A phenylalanine in a loop marks this site on glucose-inhibited division protein B from a Thermoleophilaceae bacterium, where aliphatic side chains lie alongside a stretch rich in arginine and lysine.

Target sequence: MLDALSGVEVPEVCSAERIADVGAGAGFPGLVLAIELPGAQVDLVESARRKADLIGRLIEAAAIPNARPVRARAEEWAAGEGAGAYDVVTARAVGPLAVLAEYAAPLLREGGVLVAWKGTVSEEEDAGGRRAAVELGLAPRDPLAVKPFPEARDRRLYVYEKTGPTPSRYPRRPGIAGKRPL

Starting minibinder, 93 residues: SNALAKAFKQFFALLGKVMEESEDEDDEELNYFEELGEDLFGEFFRIVKKAERARKSGSKEERKKVEAESEKFFKKIRKALEFMSRYLRKRRQ

Folding the sequences together gives this model.
């Protein structure tokens, strides 16, 4: 039941020990992953105070021992304790792939993956994401078509694997990735 | 069921949107929706656990009880979605 919400169709997700869920709104998919993967530690990175507080209350309400909110911007977290710390970074975001890649790359260990939930993206966004990936030490895979519920249309998982080091100039200052995507 | 999971996901997606549109820290209606979210999330998880236990035990009686709980919970989520949808329409007048 819950696996339809989490994208566990990506093998690296199933074997992950440390997962960061970036910009997850009210905690999805990160909380679903924590429930389905009790051996993983899931950090829900959310900068908005009210959303981070709600995530904490949901964790307590469902007694999820392997999840925690991290109240930080993705860039700040990647510049400190989150640097290179994660097997998987997930994002269900409204932002461009290039922006998600810049958030994810410095958080990932080598061999880790970004998994992004997107609808149909333009050729320009896809090309921009692929260019950003190369700059960041990531290698894009072919997108996976998914159907998380019967009425879903054009849902895809975009998977970028960290195959080399991310240049030390990343992460850029908070807000720069969104304003000036790579 | 897929319908229950869809409704559950829809509620939290909508709650996230409401939270993005409100900057008022003392919004009592938003506080209510957040508390409703806590209740719905906790109850959903309990039902999922009960369903897993009933499946492992093979008990038809426990499966029927879980199915009845799931149906009541689904109706609860639908009502919650209706309340939040009306709230959003009011704010956008």

All structures and binding effects described here are computed, not measured. The binder meets the target through its first two helices and the loop between them. Its Phe8, Phe12 and Phe41 gather around the target's loop phenylalanine, Phe28, while its glutamates face target Arg49, Arg50, Lys51 and Arg57. Each trial modifies the reference, meaning the best design so far, and is compared with it.

In trial 1, modeling suggests that G37E with F45S greatly loosens binding. In the reference, binder Gly37 grazes target Leu58, and Phe45 rests against target Ile35 and Ala62. The variant cannot be placed reliably. Lost nonpolar contact or a charge beside the leucine could be responsible.

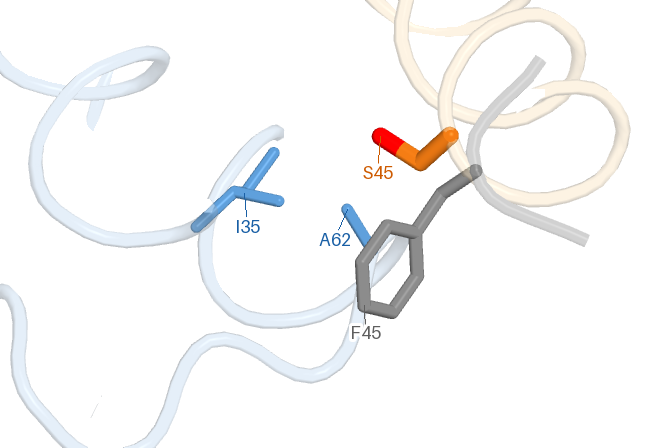
F45S beside target Ile35 and Ala62, with the old side chain gray, the new one orange and target residues blue. The close-ups each come from a single predicted structure, whose polar contacts are dashed; the description keeps to bonds found in a majority of the models.

Trial 2 combines N2V and V48A, and predicted binding stays about level. Binder Val2 keeps the asparagine's contact with target Pro150 and adds Phe149, while Ala48 gives up a faint touch on target Met1 and Leu2. The effects may be small or may cancel, and the reference stands.

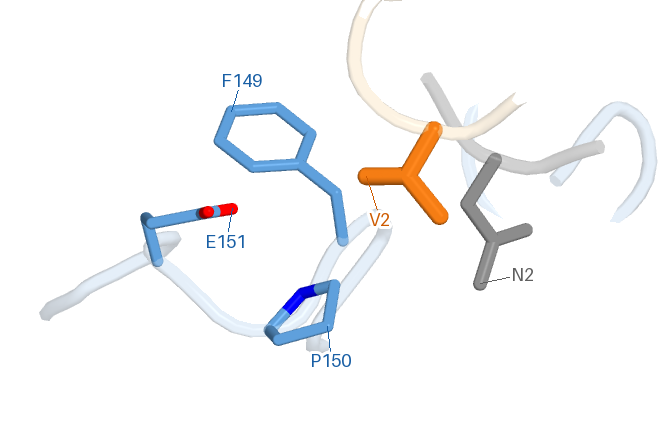
N2V beside target Phe149, Pro150 and Glu151.

In trial 3, the variant with F12M and F41L is predicted to perform far worse than the reference. Binder Phe12 originally covers target Ala26, Phe28 and Leu58, and Phe41 sits among target Phe28, Leu31, Leu58, Ala62 and Ile64. No dependable complex emerges. Both replacements are hydrophobic, which suggests that ring size or shape matters at one or both positions.

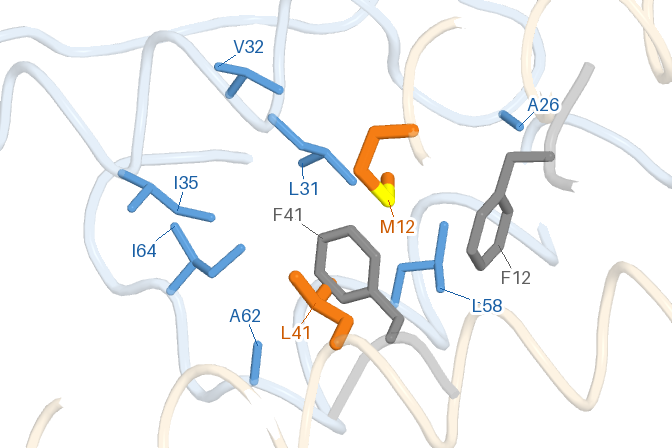
F41L and F12M among target Ala26, Leu31, Ile35, Leu58, Ala62 and Ile64.

As a result of E34R and F41L in trial 4, much predicted affinity is lost. Binder Glu34 forms salt bridges with target Arg50 and Arg57 in the reference, so an arginine there would probably be repelled. The variant's placement is uncertain, however, and the smaller side chain at position 41 may share the blame.

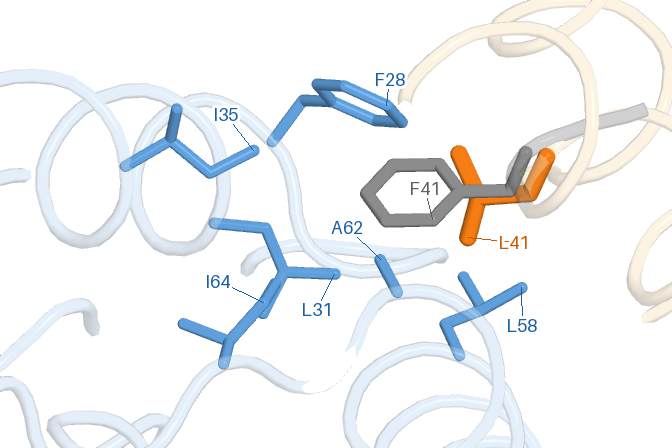
F41L overlaid on the earlier pose, near target Phe28, Leu31, Leu58 and Ile64.

Modeling of trial 5 indicates that F41H with G42D weakens binding sharply. Histidine offers a smaller, more polar ring to the hydrophobic patch that holds binder Phe41, and aspartate adds charge where Gly42 skims target Ala61. Either could be costly to shield from water, although no trustworthy structure is available to confirm this.

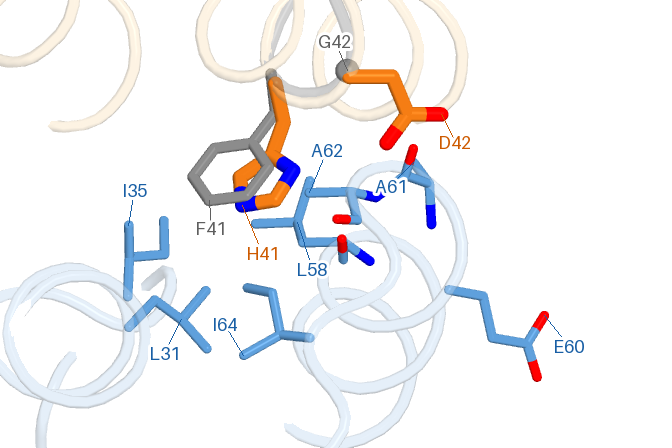
F41H and G42D overlaid on the earlier pose, near target Leu31, Leu58, Glu60, Ala61 and Ala62.

Trial 6 pairs E34D with V48T, and predicted binding drops steeply. Aspartate keeps the charge of binder Glu34 but may be too short to bridge target Arg50 and Arg57. Threonine adds a hydroxyl where Val48 brushes target Met1 and Leu2. The model settles on no clear arrangement, and the two effects cannot be separated.

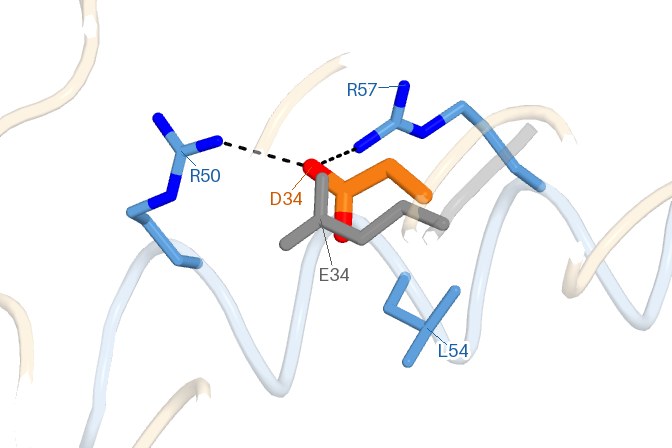
E34D beside target Arg50, Leu54 and Arg57.

In trial 7, the variant carrying E25H and E34K fares far worse than the reference in the prediction. Binder Glu25 originally pairs with target Arg49, and Glu34 with target Arg50 and Arg57. The new contacts are unresolved, but removing both acids and adding a positive charge plausibly spoils the match to this basic surface.

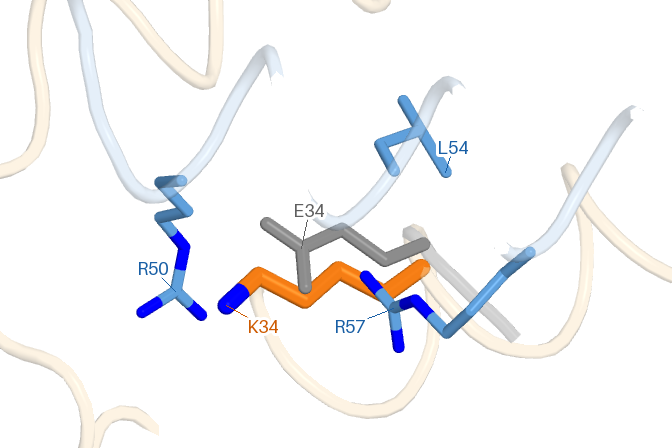
E34K overlaid on the earlier pose, near target Arg50, Leu54 and Arg57.

With A13D and R53E in trial 8, predicted affinity is gained. Binder Ala13 has no lasting partner, whereas Asp13 forms a salt bridge with target Arg92. Binder position 53 makes no consistent contact before or after. The bridge is the visible explanation, though the more negative overall charge may also help. Both changes enter the reference.

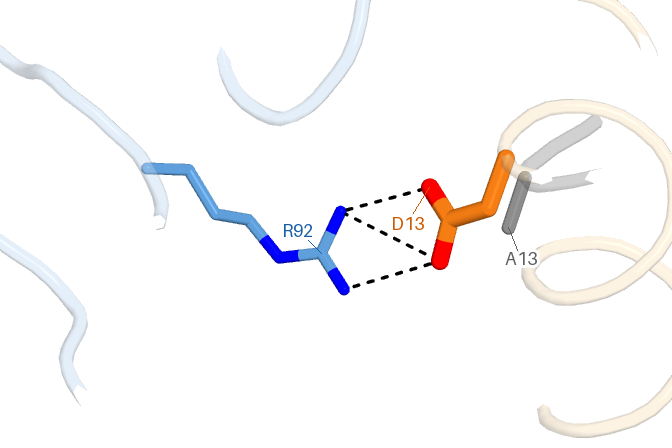
A13D beside target Arg92.

The modeled complex in trial 9 suggests that M19L with E25Q loosens binding. Binder Met19 lies along target Arg50, Lys51 and Leu54, and the shorter, branched leucine misses Lys51. Neutral Gln25 forfeits the salt bridge to target Arg49. Binder Glu20 and Glu34 also lose packing against target Lys51 and Arg50, respectively, so the cost may be spread across this region.

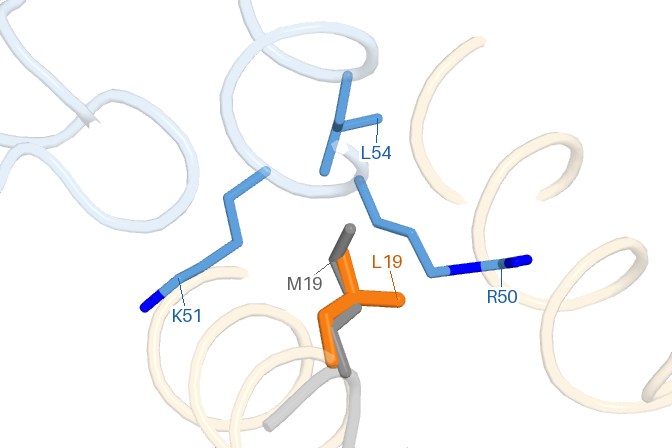
M19L beside target Arg50, Lys51 and Leu54.

Trial 10 introduces D13Y and M19Y, and computed binding goes down. Binder Tyr13 trades the salt bridge for packing against target Phe28, Arg92 and Phe149, while Tyr19 adds target Ala26 to the methionine's partners. The binder shifts, however, and its Ala5 and Lys6 lose their packing with target Leu5 and Phe149. The bulky rings seem to gain local contact at the expense of the helix's overall fit.

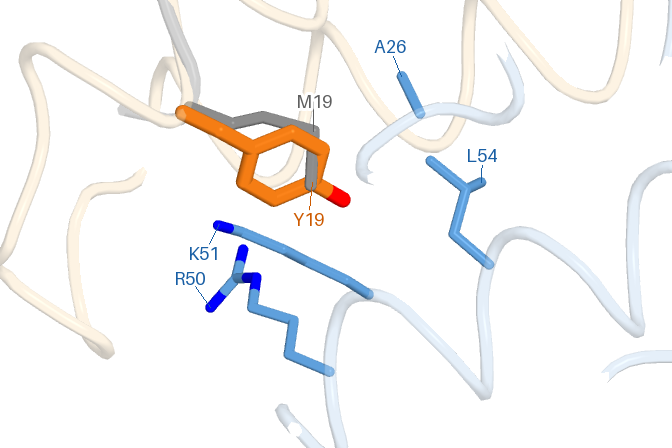
M19Y near target Ala26, Arg50, Lys51 and Leu54, with the old binder overlaid on the new pose.

In trial 11, the variant with G16E and G42A is predicted to outperform the reference. Binder Gly16 hardly reaches target Lys51, but Glu16 lies against target Gly25 and Lys51 and forms salt bridges with Lys51 and Arg92. Ala42 sets a methyl group against target Ala61. Replacing glycines may also steady the helices. Neither change is tested alone, and both carry forward.

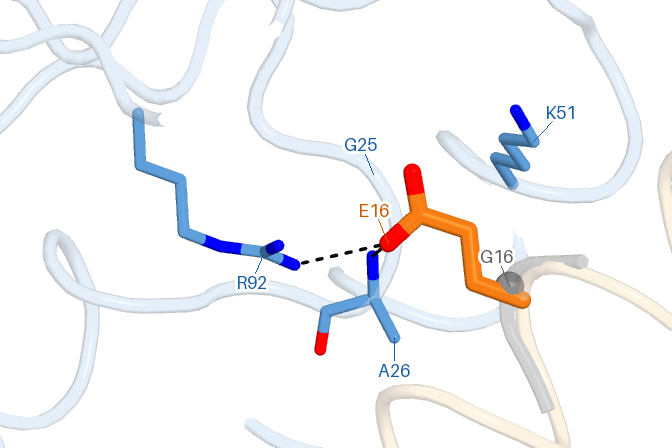
G16E among target Gly25, Ala26, Lys51 and Arg92.

After F12Y and E20D in trial 12, predicted affinity is essentially neither gained nor lost. Binder Tyr12 retains the contacts with target Ala26, Phe28 and Leu58, consistent with an aromatic ring being what this position needs. Asp20 keeps the salt bridge to target Lys51 but not the glutamate's packing. The reference is retained.

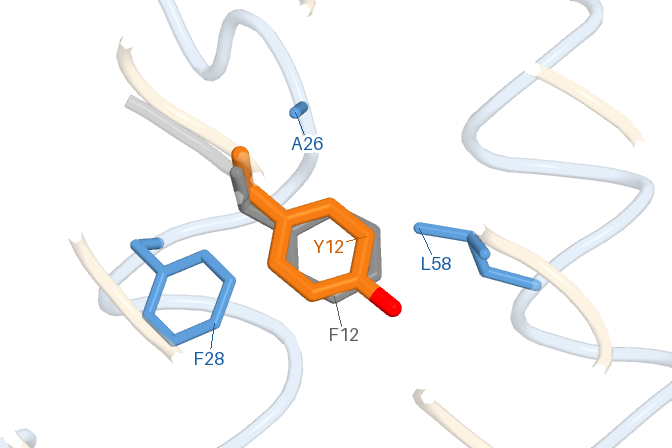
F12Y beside target Ala26, Phe28 and Leu58.

For trial 13, the model suggests that L15Y with L30Q greatly weakens binding. Binder Leu15 and Leu30 lean on target Leu54 and Arg50, respectively, and neither replacement holds a stable contact. The binder moves, its Phe12 leaving target Leu58 for Arg92 and its Glu16 leaving target Gly25. Added bulk or polarity probably unseats it, and new contacts elsewhere do not compensate.

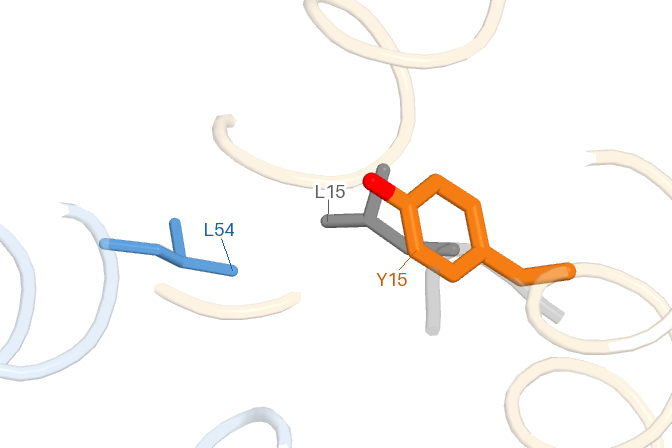
L15Y beside target Leu54.

Trial 14 brings E35Q and E38V, and predicted binding goes up. Binder Val38 gives up the glutamate's salt bridge to target Arg57 but still lies against that residue and now reaches Leu58. Gln35, at a previously unengaged position, hydrogen bonds to the same arginine. Together they appear to extend the hydrophobic contact while supplying a new polar partner, although binder Leu15 loses its packing with target Leu54. Both changes are kept.

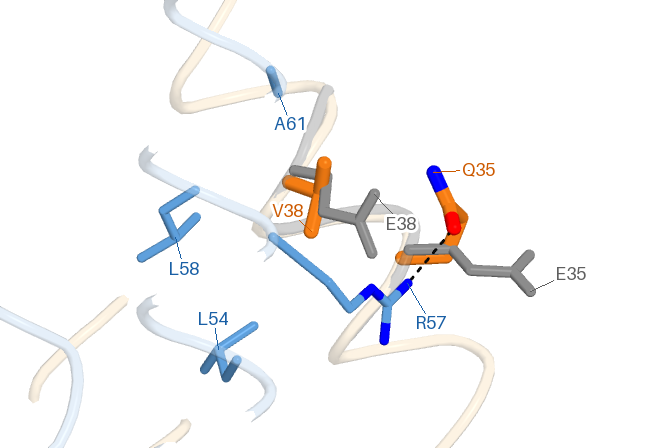
E38V and E35Q beside target Leu54, Arg57, Leu58 and Ala61.

In trial 15, the variant with A5F and F45V is predicted to perform on par with the reference. Binder Phe5 adds target Leu2 to the alanine's contact with Met1, and Val45 keeps target Ile35 while adding Ala62. These gains may be offset as binder Lys6 loses target Phe149 and its salt bridge to Glu151, and Lys9 loses target Leu5. Neither change is adopted.

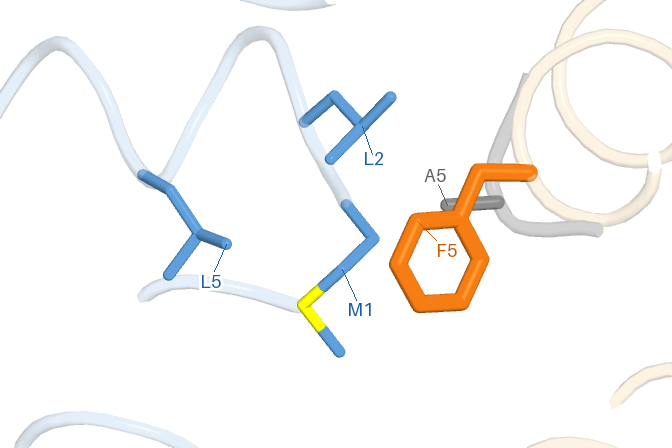
A5F beside target Met1, Leu2 and Leu5.

The best design is that of trial 14, carrying A13D, G16E, E35Q, E38V, G42A and R53E. It is predicted to bind far better than the start, and its interface is modeled with confidence.

Final sequence: SNALAKAFKQFFDLLEKVMEESEDEDDEELNYFEQLGVDLFAEFFRIVKKAEEARKSGSKEERKKVEAESEKFFKKIRKALEFMSRYLRKRRQ

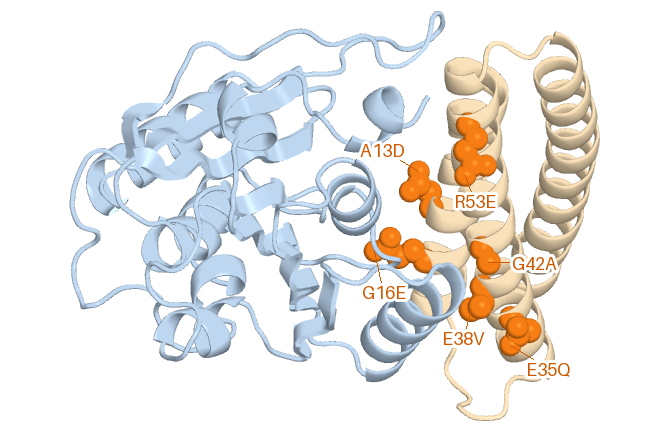
The final complex, with the target pale blue, the binder pale orange and side chains that differ from the start as orange spheres.

The predictions favor a binder that covers the patch around target Phe28 and Leu58 with aromatic rings: Phe8, Phe41, and phenylalanine or tyrosine at position 12. Small nonpolar residues at binder positions 38 and 42 suit the rim, and position 45 appears to accept valine as well as phenylalanine. Along the target's basic stretch, the favored binder keeps Met19 and Leu30 for packing, Glu34 between target Arg50 and Arg57, Gln35 as a hydrogen bond partner, and acids at 20 and 25. Acids at 13 and 16 also accompany gains, though their salt bridges do not persist in the final model.

Because the changes come in pairs, these individual roles remain inferences. The predictions disfavor variants that shorten or reverse the charge of binder Glu34, replace Phe41 with leucine or histidine, bring polar groups onto the hydrophobic patch, or add bulky tyrosines at 13, 15 and 19, where they accompany a shift of the binder.